# Designing a minibinder for an addiction module antitoxin

The target is a protein from Gammaproteobacteria annotated as an addiction module antitoxin, or possibly one domain of it.

Target sequence: MNINFTDEFRQHVRRLGRRYRSIRGDLTSLLEQLEAGETPGDQIQGTGYTVYKARVKNSDARRGKTGGYRVIYYIQTESSVTLLAMYSKSDQADIGVEAVRRILGHHLERN

Starting binder, 84 residues: MDYEAIYFQKDEENPNLFFMALESDDEELDVWAEKTEEGIELDGVIRFPKEGNPNFMYNMTGPEDEEELKEVVRKIYEEKEAEQ

In silico complex, binder last:
Amino acid sequence: MNINFTDEFRQHVRRLGRRYRSIRGDLTSLLEQLEAGETPGDQIQGTGYTVYKARVKNSDARRGKTGGYRVIYYIQTESSVTLLAMYSKSDQADIGVEAVRRILGHHLERN
Amino acid sequence: MDYEAIYFQKDEENPNLFFMALESDDEELDVWAEKTEEGIELDGVIRFPKEGNPNFMYNMTGPEDEEELKEVVRKIYEEKEAEQ
């Protein structure tokens, strides 16, 4: 399974990584699952695509009471997934369907 | 390697730890590093190529030439310190 990413995802990783130095290590388990063909997380309905929201541990979260990261990805082809967005629940509310649609729309226009 | 720093920030609690975002014609890098008595140590690197669509798992691996990247990071670190 090939794992692609959007410009939005890249920007999200940078913004989070400025604050959370363990982000690279924390992403490893999710990336291994995706490469193996697994689809962790819950489906997000209403986007027109097969989109998932996965939970990823944030090793740098101070109080443990906050949720970890959320990673949004979609099944792009039979052999590829694309990472759309990443955020920390401690920093913002869960992403909505319209935001996912906007990222998908931008990605599809560039490809 | 011709990189420019897009972003530089020392850790608030340990100023020897820092983050750099670097940009070249071919890629951007997110770099987590540490200033030590022996020089710069790289704690992690994520590569974001500007062209192509590589498997992102490989973008999470360390640099092919760690010593070369350390020297680039060291030079930029010294430039940023001089700008204070």

The target site combines an arginine-rich stretch (R10, R14, R18, R21, R24) with hydrophobic residues (I3, F5, F9, V13, L31, L83). All structures and outcomes here are computed predictions, not laboratory measurements.

Each candidate makes substitutions in the best binder so far, called the reference, and is compared with it.

## Candidate 1

Problem: If we introduce F to H at position 19 and F to L at position 48, should we expect improvement?

Solution: No, expect a large decline. In the reference, F19 lies against target R14, G17 and R18, while F48 covers target F5, R10 and V13. The candidate has no reliable placement, and neither substitution can be blamed alone.

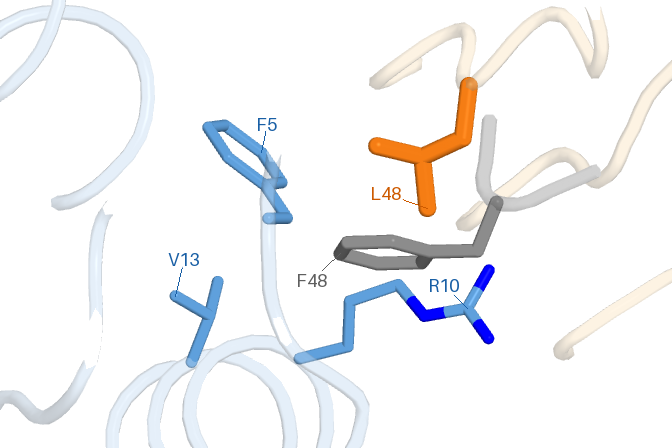
F to L at position 48 beside target F5, R10 and V13, with the old side chain gray, the new one orange and target residues blue. Throughout, dashed lines are the polar contacts of just the one model drawn; some don't hold up in repeat predictions, and the text doesn't count them.

## Candidate 2

Problem: Should W to D at position 32 be considered a gain-of-binding substitution?

Solution: No, predicted binding drops sharply. W32 rests on target G17, R21 and I23 and hydrogen-bonds to the G17 backbone. Aspartate forms a salt bridge with target R24 in a different pose, which apparently cannot replace the broad ring's packing.

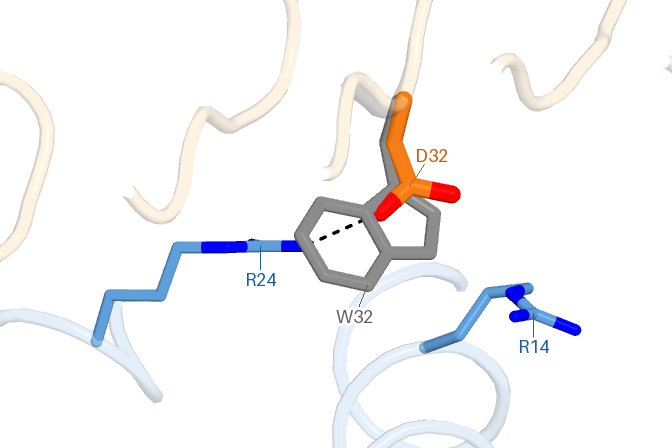
W to D at position 32 near target R14 and R24, with the old binder overlaid on the new pose.

## Candidate 3

Problem: We need a binder at least as good as the reference. Does I to V at position 46 clear that bar?

Solution: No, it is predicted to fall far short. I46 leans against target R24, and with valine the binder cannot be placed confidently. Isoleucine's extra carbon may help it reach the arginine.

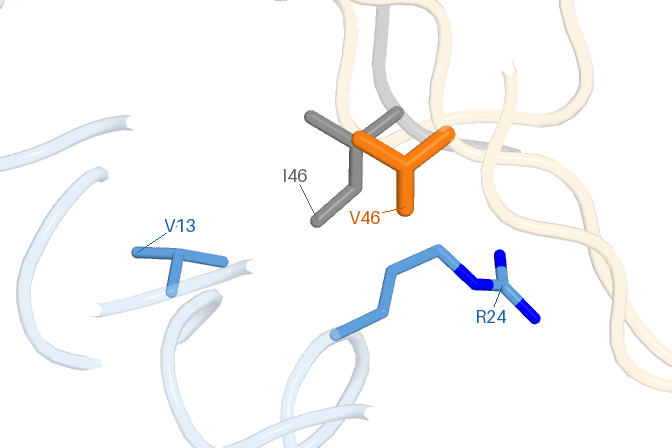
I to V at position 46, with target V13 and R24.

## Candidate 4

Problem: Is binding increased, decreased or unchanged by A to K at position 21 with E to Q at position 28?

Solution: Greatly decreased, in the prediction. A21 touches target R14, and E28 forms salt bridges with target R10 and R14. No dependable pose emerges, plausibly because the pair adds positive charge and removes negative charge beside arginines.

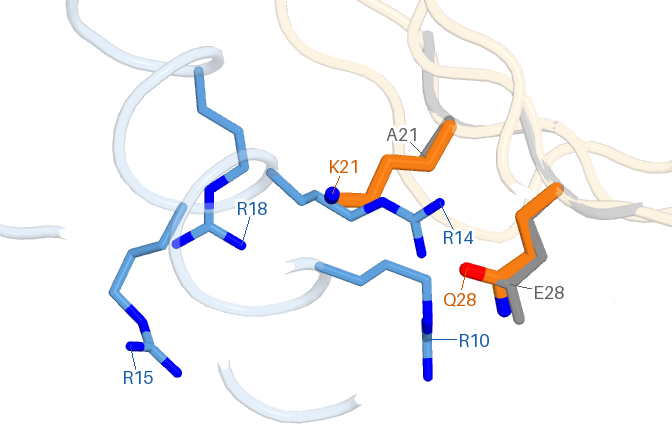
A to K at position 21 and E to Q at position 28, overlaid on the earlier pose near target R10, R14 and R18.

## Candidate 5

Problem: Should we expect improvement from Y to S at position 7 with L to Y at position 17?

Solution: No, expect a steep decline. Y7 contacts target R18 and L17 contacts target R21, but the candidate's placement is uncertain. Serine may be too short, tyrosine too bulky, or both.

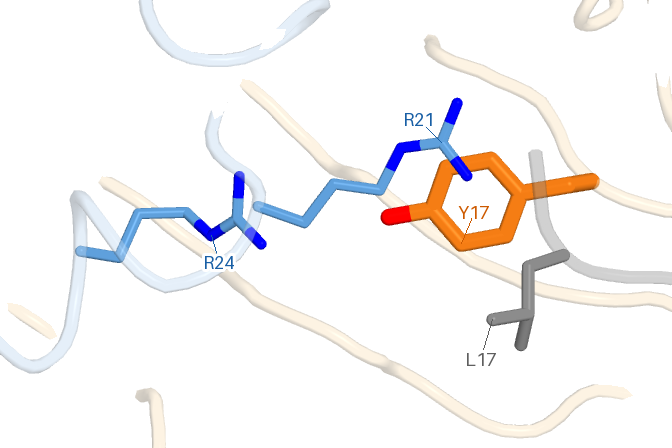
L to Y at position 17, with target R21 and R24.

## Candidate 6

Problem: Do F to H at position 18 and F to L at position 48 make a gain-of-binding variant?

Solution: No, a large loss is predicted. F18 only grazes target R21, whereas F48 sits against target F5, R10 and V13. Both candidates containing L48 lack a trustworthy pose, which casts suspicion on leucine without isolating it.

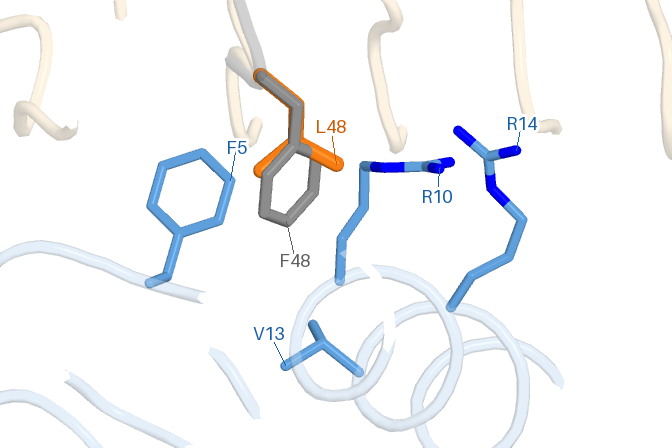
F to L at position 48, overlaid on the earlier pose near target F5, R10 and V13.

## Candidate 7

Problem: Does M to L at position 57 at least match the reference?

Solution: Yes, and it is predicted to surpass it. On the binder's helix, M57 touches target L31 and E35. Leucine keeps both and adds target E32, perhaps because its branched, less flexible side chain fits the target helix more snugly. This candidate becomes the reference.

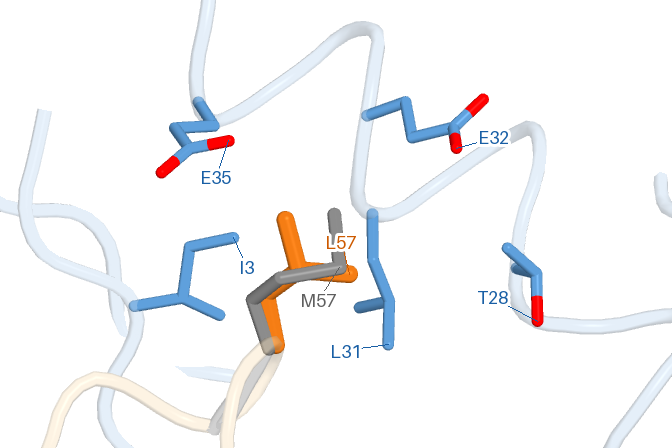
M to L at position 57, with target L31, E32 and E35.

## Candidate 8

Problem: Does P to V at position 49 leave binding increased, decreased or unchanged?

Solution: Predicted binding is greatly decreased. P49 rests on target F5, which valine hardly reaches. Binder F56 also loses target I3 and F9, and binder L57 loses target E32, suggesting that proline's rigidity helps position the nearby helix.

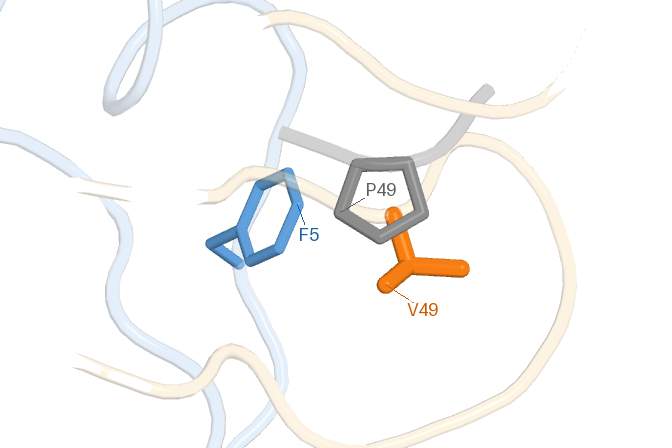
P to V at position 49, with target F5.

## Candidate 9

Problem: If we introduce P to E at position 49, should the binder improve?

Solution: No, expect a decline. Glutamate also only brushes target F5. Although binder P54 picks up that contact, L57 loses target E32 and E35, and M60 loses its backbone hydrogen bond to target R24. Again, removing proline seems to disturb the helix.

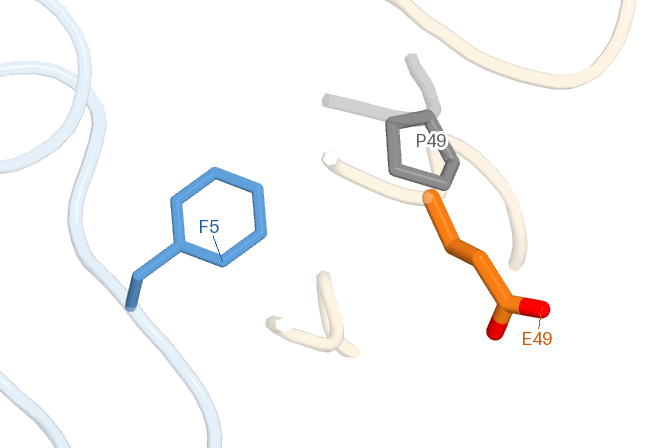
P to E at position 49, with target F5.

## Candidate 10

Problem: Should L to M at position 17 with L to F at position 29 count as gaining binding?

Solution: No, a heavy loss is predicted. Position 17 still meets target R21, and position 29 still skims target R14. Binder F19 loses target R14 and binder L57 loses target E32, but these changes hardly explain so large a drop.

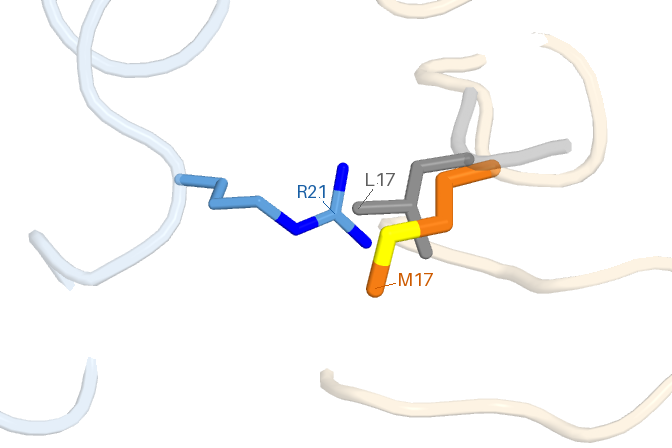
L to M at position 17, with target R21.

## Candidate 11

Problem: Does G to Y at position 44 meet the bar set by the reference?

Solution: No, it is expected to fall far below it. G44 makes only marginal contact with target R24, and the candidate finds no convincing pose. A large ring may crowd this strand, whose next residues also engage that arginine.

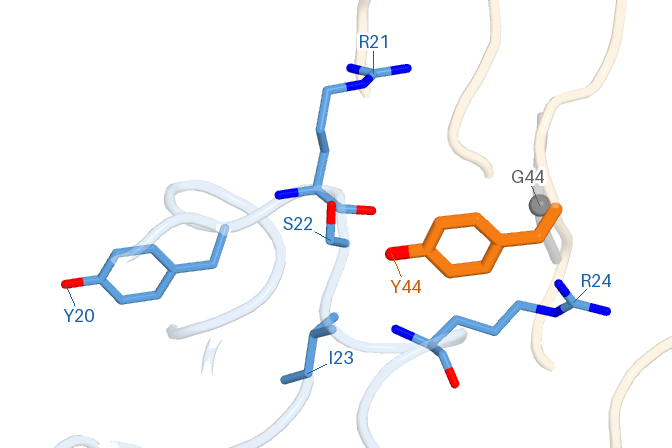
G to Y at position 44, overlaid on the earlier pose near target R21, I23 and R24.

## Candidate 12

Problem: How should we classify the effect on binding of Q to W at position 9 with N to A at position 53?

Solution: As a large predicted decrease. Q9 scarcely reaches target R18, while N53 hydrogen-bonds to target N4. The candidate's pose is unresolved, and either tryptophan's bulk or the loss of asparagine's amide could be responsible.

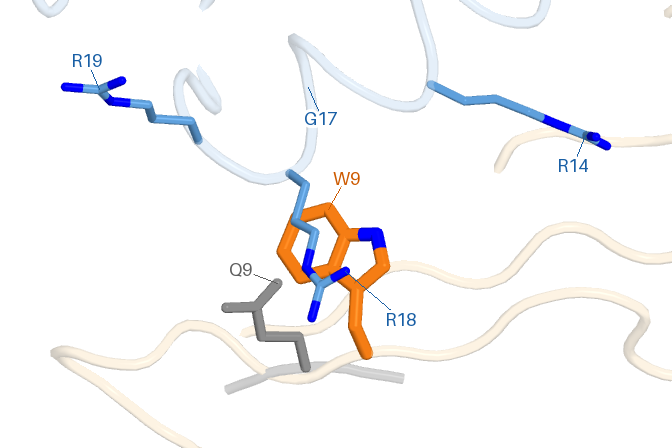
Q to W at position 9, with target R14, G17 and R18.

## Candidate 13

Problem: Should we expect A to L at position 33 with D to F at position 43 to improve the binder?

Solution: No, expect a large decline. Position 33 loses its faint contact with target R21, and position 43 trades a salt bridge to that arginine for packing, plus a backbone hydrogen bond to target R24. The pose shifts, and despite gains elsewhere, binder Y7, L17 and F19 lose contacts. The lost charge pairing may contribute.

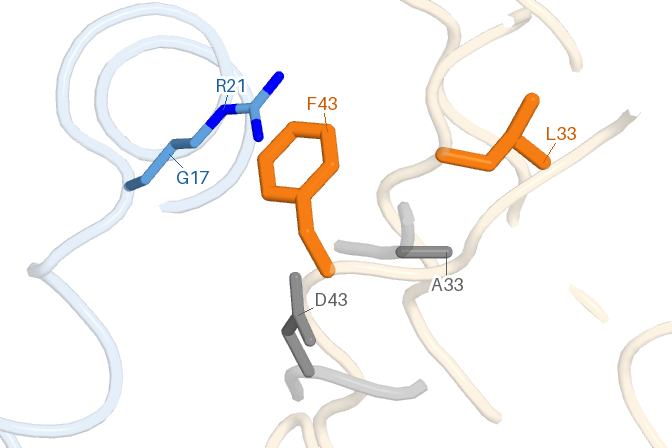
A to L at position 33 and D to F at position 43, with target G17 and R21.

## Candidate 14

Problem: Is F to Q at position 19 a gain-of-binding substitution?

Solution: No, it is predicted to lose binding. Ring packing across target R14, G17 and R18 gives way to hydrogen bonds with the R14 and R18 backbone. Binder F56 also loses its backbone hydrogen bond with target I3. Polar contacts seem a poor exchange for the aromatic surface.

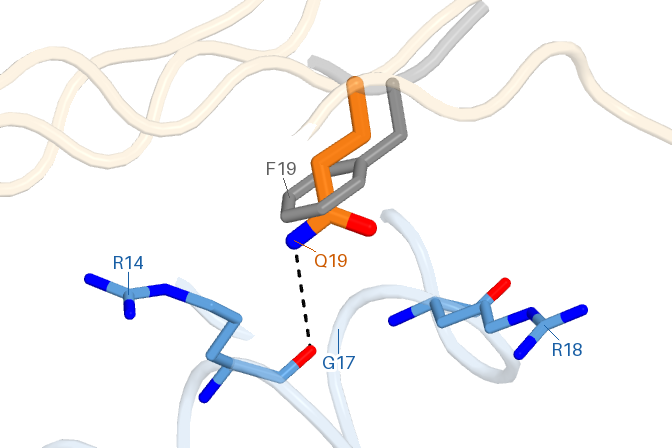
F to Q at position 19, with target R14, G17 and R18.

## Candidate 15

Problem: Is a binder with W to I at position 32 at least as good as the reference?

Solution: No, it is predicted to be far worse. In a shifted pose, isoleucine touches target G17 and R24 but lacks tryptophan's hydrogen bond and its contacts with target R21 and I23. Alongside the aspartate result, this suggests that the large ring itself matters.

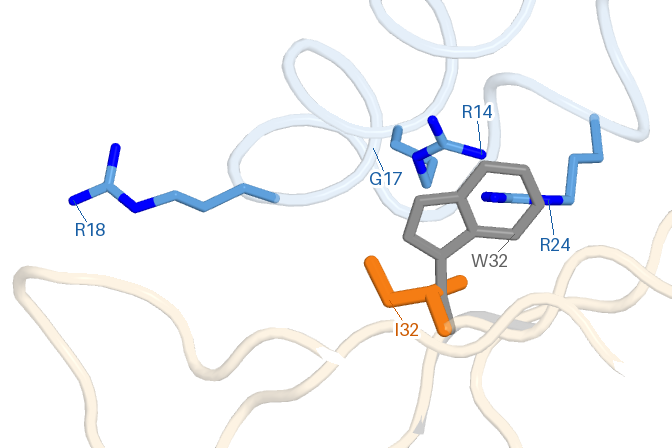
W to I at position 32 near target G17 and R24, with the old binder overlaid on the new pose.

## Candidate 16

Problem: Is binding increased, decreased or unchanged by F to K at position 48?

Solution: Sharply decreased, as modelled. The ring contacting target F5, R10 and V13 is gone, and no reliable pose remains. Lysine's positive charge probably suits neither the hydrophobic patch nor the arginine.

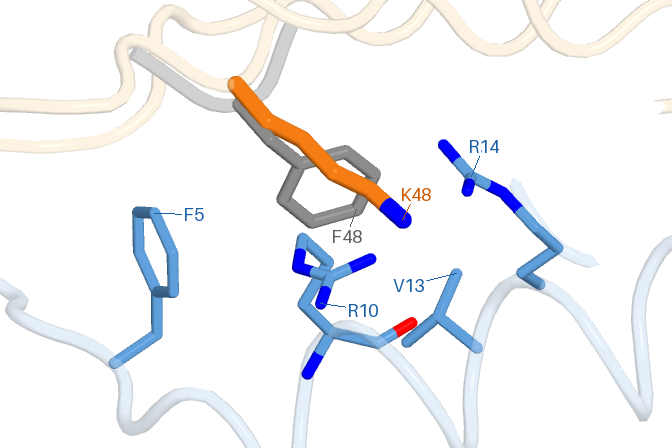
F to K at position 48, overlaid on the earlier pose near target F5, R10 and V13.

## Candidate 17

Problem: If we introduce F to M at position 48, should we expect improvement?

Solution: No, expect a large decline. Methionine still reaches target F5, R10 and V13, but binder P49 loses target F5, and binder F56 loses both packing and backbone pairing with target I3. As with leucine and lysine, the missing feature may be a rigid ring that supports its neighbors.

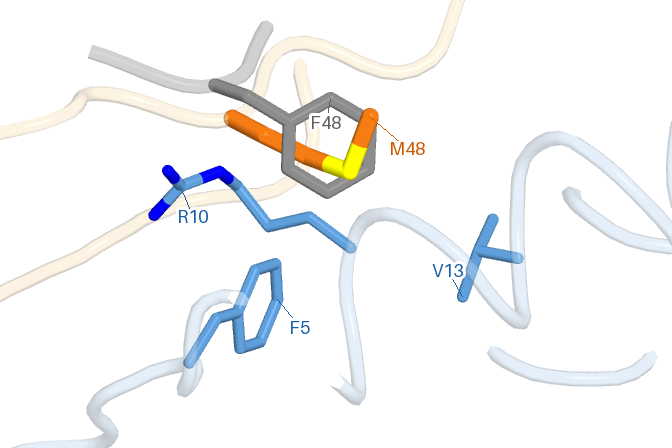
F to M at position 48, with target F5, R10 and V13.

## Candidate 18

Problem: Do A to E at position 21 and D to M at position 30 make a gain-of-binding variant?

Solution: Yes, it is predicted to gain binding. Where A21 merely touches target R14, glutamate forms salt bridges with target R14 and R18. M30 gives up aspartate's salt bridge to target R14 but keeps the packing and adds target V13. Binder N55 gains a hydrogen bond to the target M1 backbone, while F19 loses target R14 and P49 loses target F5.

Relocating the negative charge may free position 30 for hydrophobic contact, though neither substitution is tested alone. Both are carried forward.

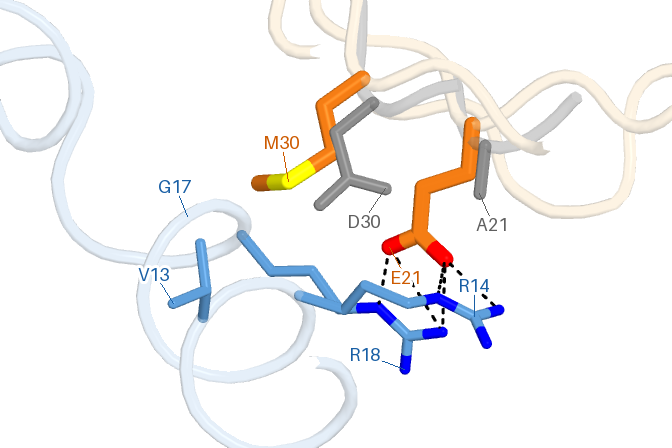
A to E at position 21 and D to M at position 30, with target V13, R14 and R18.

## What the target wants

The best design overall is candidate 18, which differs from the start by E21, M30 and L57 and has a confidently predicted interface.

Final sequence: MDYEAIYFQKDEENPNLFFMELESDDEELMVWAEKTEEGIELDGVIRFPKEGNPNFLYNMTGPEDEEELKEVVRKIYEEKEAEQ

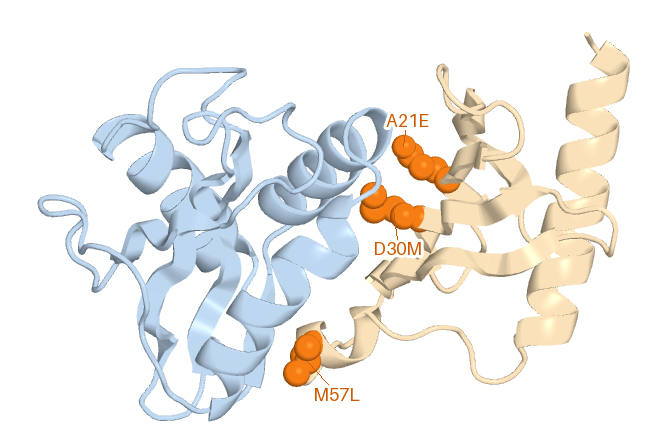
The final complex, with the target pale blue, the binder pale orange and side chains that differ from the start as orange spheres.

The predictions favor aromatic side chains on the binder's strands: F19 and W32 around target G17, and F48 against target F5, R10 and V13. They favor acids facing the target's arginines, with binder E21 pairing with R14 and R18, E28 with R14, and D43 with R21. Alongside E21, hydrophobic M30 suits target V13.

On the binder's helix, leucine is preferred to methionine at position 57. Binder F56 and M60, never varied, supply hydrophobic packing around target L31 and backbone hydrogen bonds.

The predictions also favor keeping binder G44, I46 and P49. They argue against replacing the interface rings with polar or even aliphatic side chains and, more tentatively, against making the binder more positive beside the target's arginines.